Mutating a nanobody against ribosomal protein uS15

An arginine one residue from the end of the target chain marks this site, in a short tail beside a group of helices. The target is small ribosomal subunit protein uS15 from Thermomicrobium roseum, and the binder is a 126-residue nanobody. All structures and binding outcomes here are computed, not measured.

Target: MALYKAQKAAIIEQFRQHENDTGSTEVQVALLTERINILTEHLREHKHDYHSRRGLMKLVGQRRRLLRYLKRTDAQRYQALIQRLGLRG

Starting nanobody: EVQLVESGGGLVQPGGSLRLSCAASGFPFSNNVYIHWVRRAPGKGEELVARVSTNGIFTYYADSVKGRFTISADISKNTAYLQMNSLRVEDTAVYYCARGYPDIDPLDGPPDYDHWGQGTLVTVSS

Predicted starting complex, target first:
Amino acid sequence: MALYKAQKAAIIEQFRQHENDTGSTEVQVALLTERINILTEHLREHKHDYHSRRGLMKLVGQRRRLLRYLKRTDAQRYQALIQRLGLRG
Amino acid sequence: EVQLVESGGGLVQPGGSLRLSCAASGFPFSNNVYIHWVRRAPGKGEELVARVSTNGIFTYYADSVKGRFTISADISKNTAYLQMNSLRVEDTAVYYCARGYPDIDPLDGPPDYDHWGQGTLVTVSS
Repeated sequence: MALYKAQKAAIIEQFRQHENDTGSTEVQVALLTERINILTEHLREHKHDYHSRRGLMKLVGQRRRLLRYLKRTDAQRYQALIQRLGLRG
Repeated sequence: EVQLVESGGGLVQPGGSLRLSCAASGFPFSNNVYIHWVRRAPGKGEELVARVSTNGIFTYYADSVKGRFTISADISKNTAYLQMNSLRVEDTAVYYCARGYPDIDPLDGPPDYDHWGQGTLVTVSS
């Protein structure tokens, strides 16, 4: 599931680290989280959509790598991000 | 004890509006969690209607309600709302409020709703 342009912009605004930030770790993880959430619900209704399931696995892997990187390099930013996303680790 | 209490259901004509409330106790909305509205119509399974993170950032709507329903959360009142506009007969169902969390690894099993309310009946009829 792709994000609508307005959804993407709202998420970037909420998670940006500075005015011109469109690509920080926090922004990337937040965008991935919304895509993962939407796609997860899609797959509950379309259990045999194996193409979308493969796509979901890629997004989850991408988010995991970014979160691991952030946790290793800046634990305080990691904790704040996890709380803002409502993720349970 | 975690509790979720739905209110605001009732009888309404097609095209009408209703606002459902989900009052939470036993946990604060400031600890960001996800509140879901799930409906069950007679002879049908559960349908996730909408979901909101309690900080208001992440929302989801089923395709059947997009553009008609709006979900929101109010941290100060510890309450989530579902504004239902342009109601149709097919929106008739018992509406449940449920708390859940997205998993970091969502492929590991079914959705994990850990608490449910008792439900509120919405009837859309002439």

Numbering is sequential along each chain, not by an antibody scheme. Mutations are always in the binder, and the partners a binder residue touches always belong to the target.

The first variant combines p.Tyr34Thr and p.Ile57Met. CDR1's Tyr34 hydrogen-bonds to the Leu85 backbone and touches Gly86; CDR2's Ile57 rests on Gln14 and Phe15. The pair is a predicted loss for binding. No reliable pose emerges, and neither mutation can be singled out.

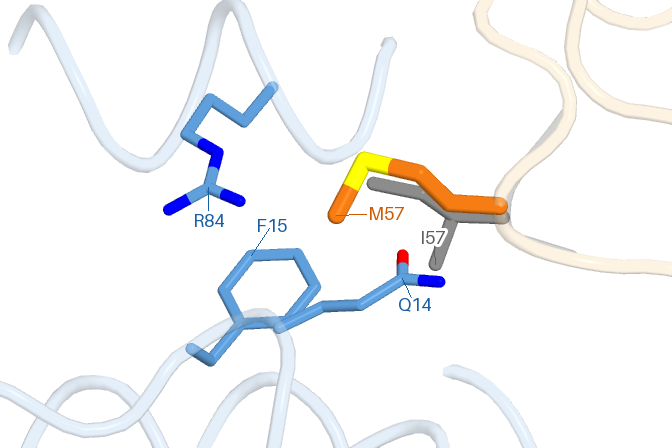
p.Ile57Met near target Gln14, Phe15 and Arg84, with the old side chain gray, the new orange and target residues blue. Here and below, any dashes link polar atoms that lie close in one sampled model; a bond that most other predictions lack is treated as absent in the text.

Next, p.Val33His and p.Gly109Leu replace CDR1 and CDR3 residues without steady target contacts. Together they are likely neutral for binding, so the starting design remains the current lead. His33 finds no partner, while Leu109 makes a backbone hydrogen bond with Arg44, to no evident benefit.

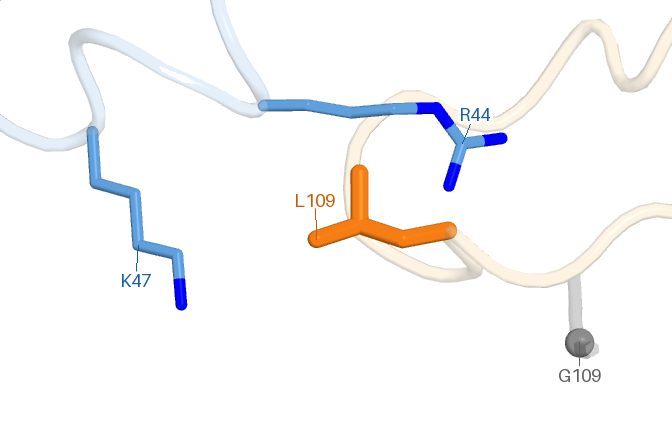
p.Gly109Leu near target Arg44 and Lys47, with the old binder overlaid on the new pose.

In CDR3, p.Tyr101Leu replaces a ring lying against Arg88. For this binder, it is predicted to help binding, and it is carried forward. Leu101 still touches Arg88, and binder Pro102 and Ile104 gain backbone-to-backbone hydrogen bonds with that arginine, although Arg51 loses its salt bridge to Glu41. The smaller side chain may let the two backbones pair.

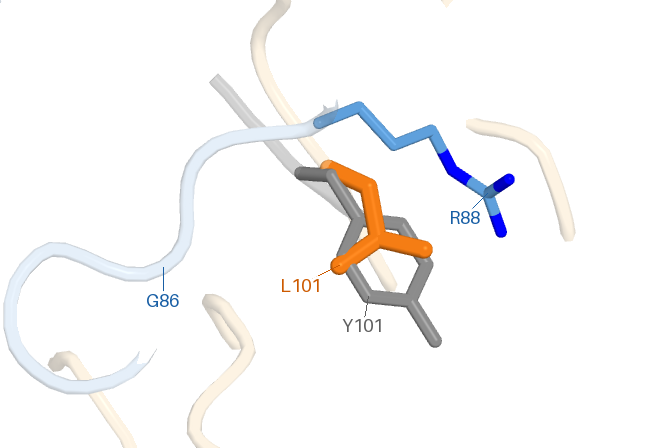
p.Tyr101Leu beside target Gly86 and Arg88.

With p.Gly109Tyr, a glycine that only grazes Arg53 acquires a ring. In modelled binding, the variant is superior to the current lead and replaces it. Tyr109 lies against Thr40, Leu56, Met57 and Val60 and makes a backbone hydrogen bond with Arg53. It probably covers a largely hydrophobic helical patch that the earlier leucine does not engage.

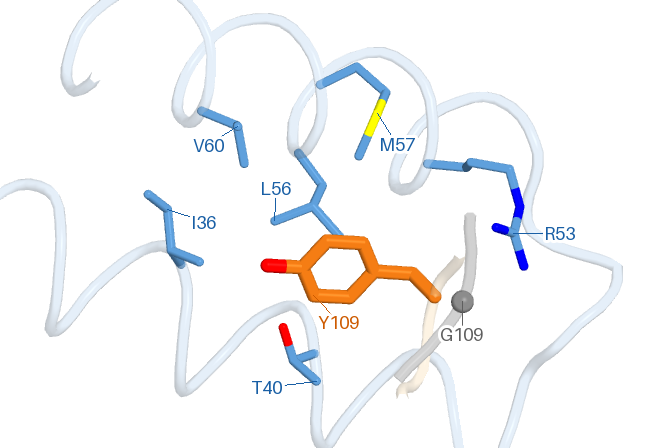
p.Gly109Tyr among target Thr40, Arg53, Leu56, Met57 and Val60.

The mutations p.Leu101Trp and p.Pro102Leu come together. Leu101 touches Arg88; Pro102 touches Leu87 and pairs with the Arg88 backbone. The variant is predicted to bind more weakly than the current lead. Both new residues add contacts with Gly86, but Tyr34 loses its hydrogen bond to Asn37, suggesting that the added bulk disturbs CDR1.

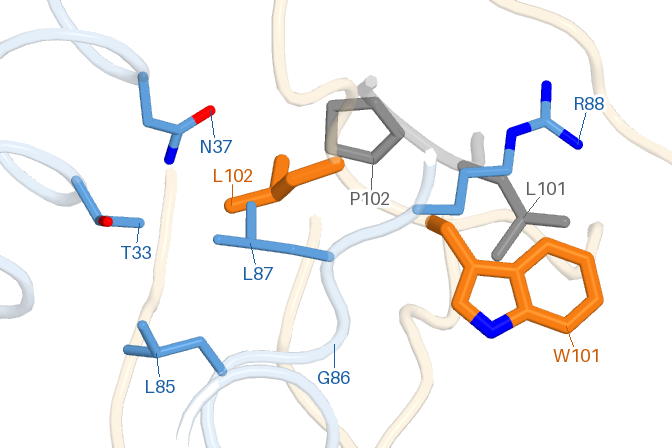
p.Leu101Trp and p.Pro102Leu near target Asn37, Gly86, Leu87 and Arg88.

Another variant pairs p.Tyr34Gly with p.Tyr109Trp. Tyr34 bonds to Asn37 and the Leu85 backbone, while Tyr109 covers the hydrophobic patch. The result is a large computed loss for binding, with no dependable placement. A cavity at 34 or crowding at 109 could be responsible.

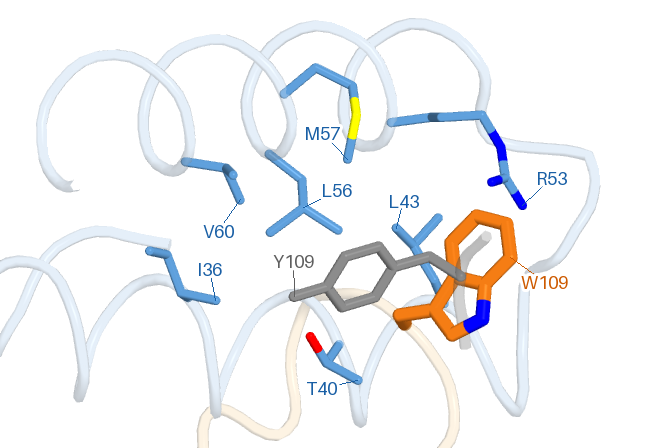
p.Tyr109Trp overlaid on the earlier pose, near target Thr40, Leu56, Met57 and Val60.

Alone, p.Tyr34Arg replaces the same partner of Asn37 and Leu85. It is expected to be strongly detrimental to binding. Arg34 keeps the Leu85 bond but not the one to Asn37, and CDR3 loses its backbone pairing with Arg88. In this background, the change seems to spread between loops.

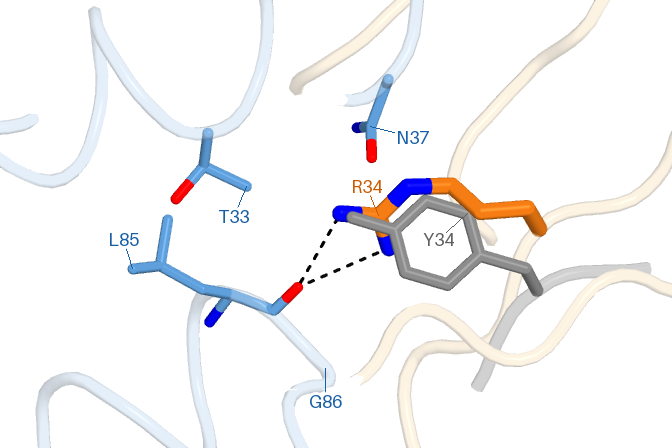
p.Tyr34Arg beside target Thr33, Asn37, Leu85 and Gly86.

Both p.Arg51Lys and p.Asp105Met alter salt-bridging residues: Arg51 in CDR2 pairs with Glu41, and Asp105 in CDR3 with Arg64. Together they greatly hinder predicted binding, and the pose is uncertain. Lysine's shorter reach or methionine's lack of charge might explain it.

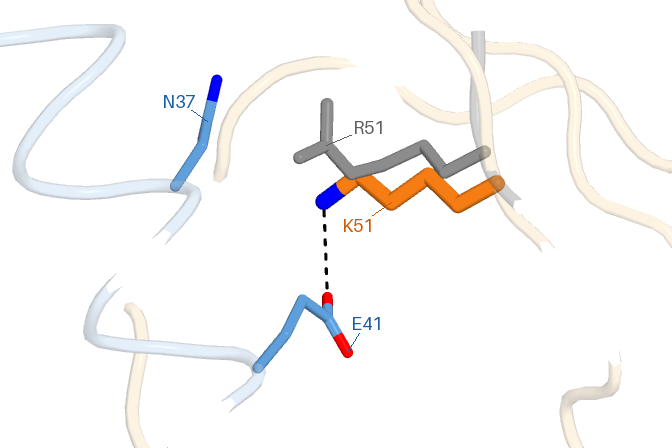
p.Arg51Lys near target Asn37 and Glu41.

The mutation p.Ile104Leu changes a residue nestled among Leu67, Ile82 and the target's tail, with backbone bonds to Arg63 and Arg88. In computed binding, the variant is far inferior to the current lead. Leu104 holds the tail but loses Arg63, Leu67 and Ile82, so this pocket appears to select for isoleucine's branching as well as its hydrophobicity.

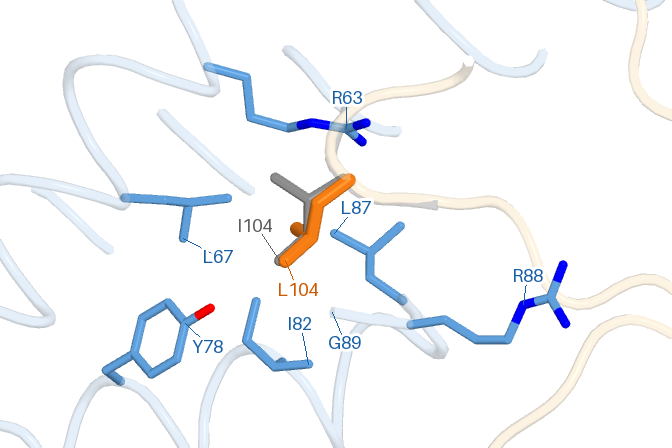
p.Ile104Leu among target Arg63, Leu67, Ile82, Leu87 and Arg88.

Next, p.Leu101Pro replaces the leucine resting on Arg88. The variant is predicted to bind much more weakly, and its contacts cannot be assigned reliably. Proline restricts the backbone and lacks an amide hydrogen, which may distort the start of CDR3.

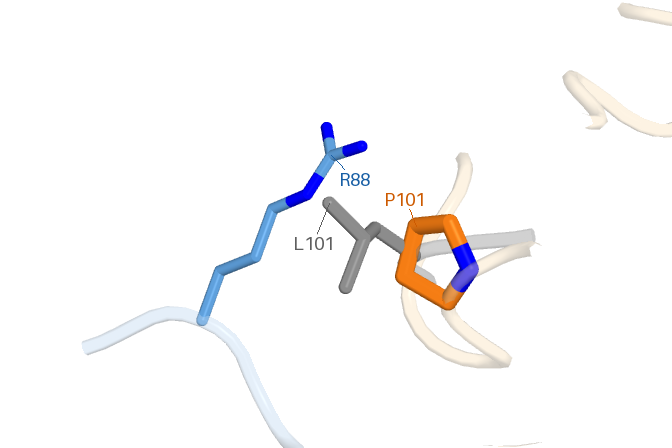
p.Leu101Pro beside target Arg88.

In the variant with p.Pro102Met and p.Tyr113Asp, the outgoing proline contacts Leu87 and Arg88, and the tyrosine leans on Arg44. The pair is a large predicted loss for binding. Met102 bonds to the tail's backbone but leaves Leu87, and Asp113 finds no steady partner despite its complementary charge. Lost packing at either position may contribute.

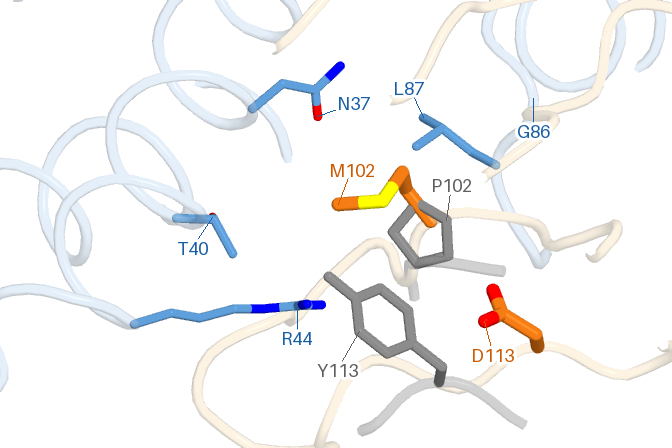
p.Pro102Met and p.Tyr113Asp near target Asn37, Arg44 and Leu87.

With p.Tyr34Ser, a small residue replaces the tyrosine contacting Asn37, Leu85 and Gly86. It is modelled as highly detrimental to binding, and no trustworthy pose results. Serine keeps a hydroxyl but is probably too short to reach the Leu85 backbone.

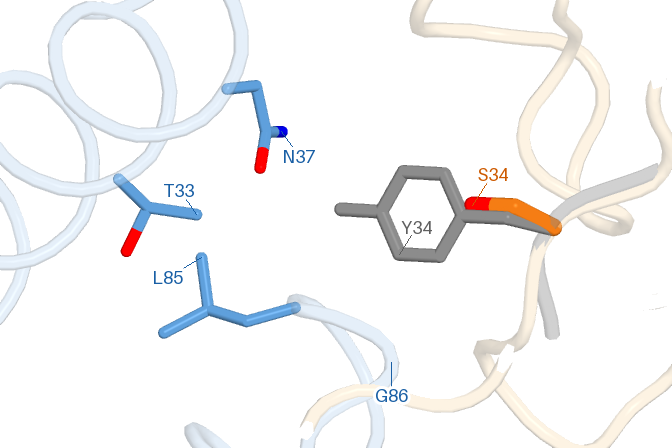
p.Tyr34Ser overlaid on the earlier pose, near target Asn37, Leu85 and Gly86.

Now p.Tyr34Arg returns with p.Pro110His. Tyr34 bonds to Asn37 and Leu85, and CDR3's Pro110 touches Arg44. The pair helps predicted binding, and both join the current lead. Arg34 keeps the Leu85 bond, His110 has no steady partner, and binder His36 and Leu48 gain hydrogen bonds with Glu41 and Glu45, respectively. Since p.Tyr34Arg alone fares badly, p.Pro110His makes the difference here, perhaps by freeing CDR3 to accommodate the arginine. Its effect alone is untested.

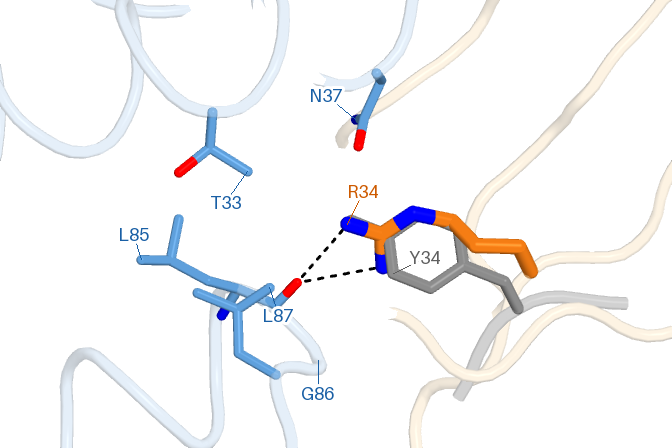
p.Tyr34Arg near target Thr33, Asn37, Leu85 and Leu87.

In CDR2, p.Val52Ile enlarges a residue without steady target contact. For predicted binding, it makes the binder far inferior to the current lead. Ile52 also stays off the target, yet CDR3's backbone pairing with Arg88 disappears, presumably through an indirect shift within the nanobody.

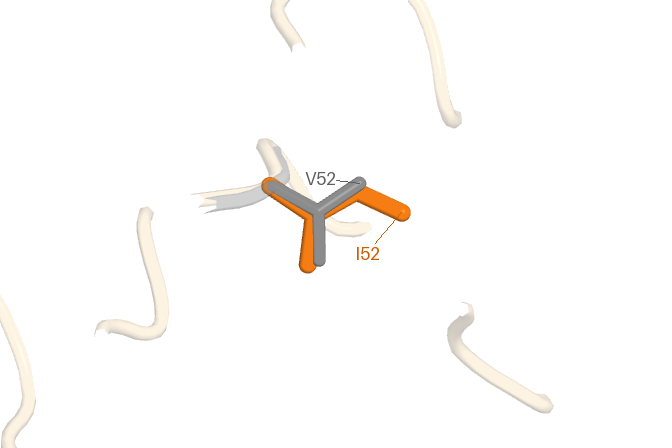
p.Val52Ile, with no target residue close enough to draw.

Tried singly, p.Leu101Trp replaces a leucine that now both touches Arg88 and makes a backbone bond with it. The variant is expected to bind far more weakly than the current lead. Its placement is unresolved, but the result fits the idea that large rings crowd this position.

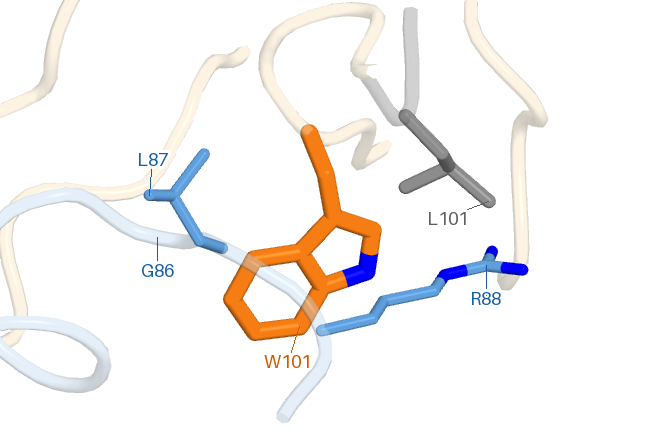
p.Leu101Trp beside target Gly86, Leu87 and Arg88.

The mutation p.Ser53Thr adds a methyl group to a CDR2 residue with no lasting target contact. It is a large loss for computed binding. No clear pose emerges, and the contacts do not explain why.

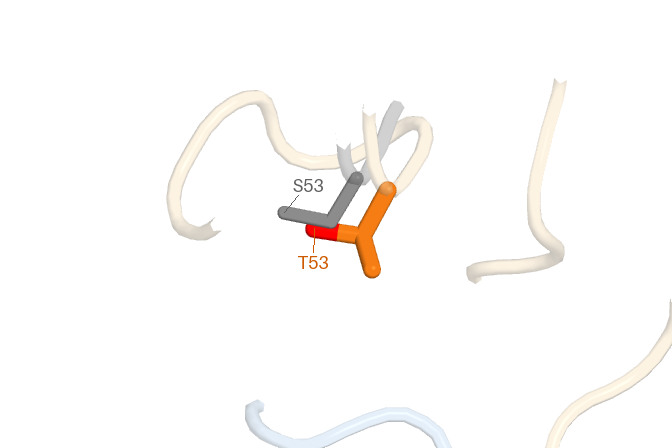
p.Ser53Thr, with no target residue within drawing range.

With p.Phe58Ile, CDR2 exchanges a ring that sits against Ile11, Thr33, Glu34 and Leu85. The change is predicted to be very detrimental to binding and leaves the pose in doubt. Isoleucine probably cannot span these helices as the broad ring does.

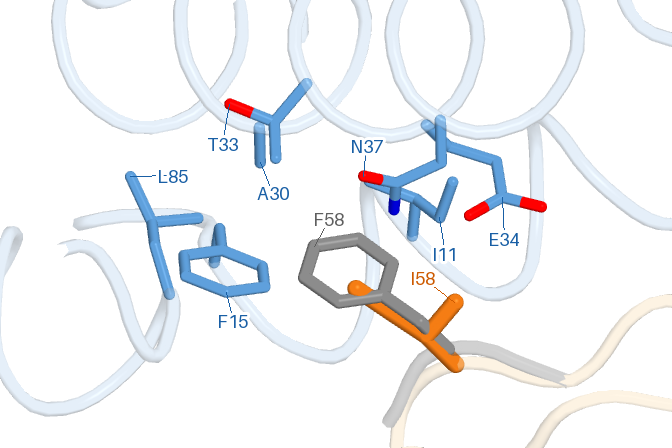
p.Phe58Ile overlaid on the earlier pose, among target Ile11, Thr33, Glu34 and Leu85.

In CDR3, p.Asp108Leu replaces an aspartate that just brushes Arg53. For this binder, it severely hinders modelled binding. Leu108 has no steady partner, and Leu101 and Pro102 lose contacts with Arg88. The aspartate may support the loop's shape or complement the nearby positive charge.

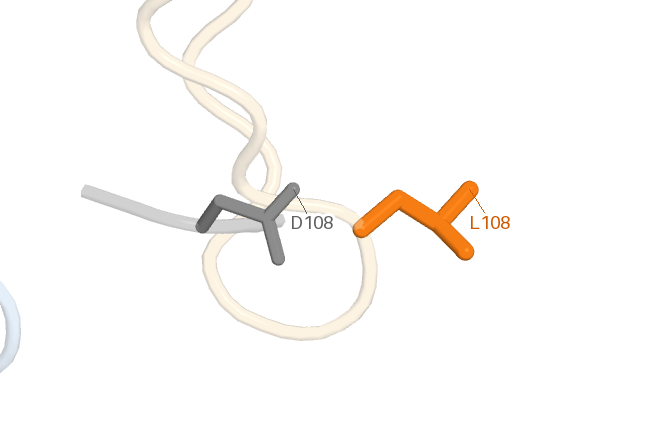
p.Asp108Leu, with the old binder overlaid on the new pose and no target residue near enough to show.

The best design overall carries p.Tyr34Arg, p.Tyr101Leu, p.Gly109Tyr and p.Pro110His. It is predicted to bind far better than the start, with a confidently modelled interface.

Final nanobody: EVQLVESGGGLVQPGGSLRLSCAASGFPFSNNVRIHWVRRAPGKGEELVARVSTNGIFTYYADSVKGRFTISADISKNTAYLQMNSLRVEDTAVYYCARGLPDIDPLDYHPDYDHWGQGTLVTVSS

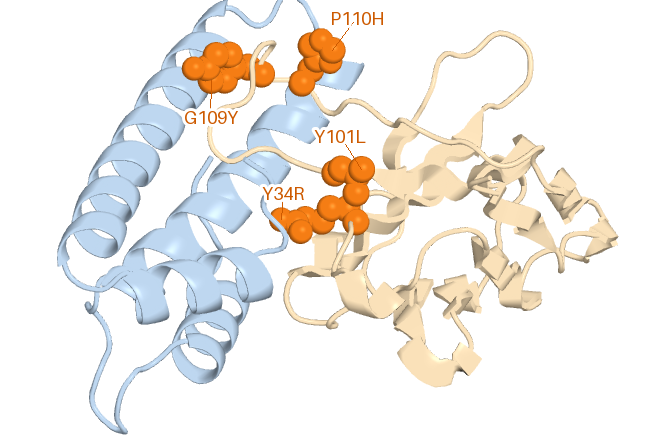
The final complex, with the target pale blue, the binder pale orange and side chains that differ from the start as orange spheres.

For this target, the predictions favor a CDR3 that pairs its backbone with target Arg88, supported by leucine at binder position 101, proline at 102 and isoleucine at 104. They favor tyrosine at 109 over target Leu56, Met57 and Val60, and phenylalanine at 58 against the helices. Position 34 appears to need a long hydrogen-bond donor reaching target Leu85: tyrosine, or arginine when accompanied by binder His110. The favored design also keeps salt bridges from Arg51 to target Glu34 and Glu41, and from Asp105 to target Arg64.

The predictions disfavor rings or proline at binder position 101, short residues at 34, and even leucine at 104. They also favor keeping binder Val52, Ser53 and Asp108, where the substitutions tried are costly despite little or no direct contact with the target.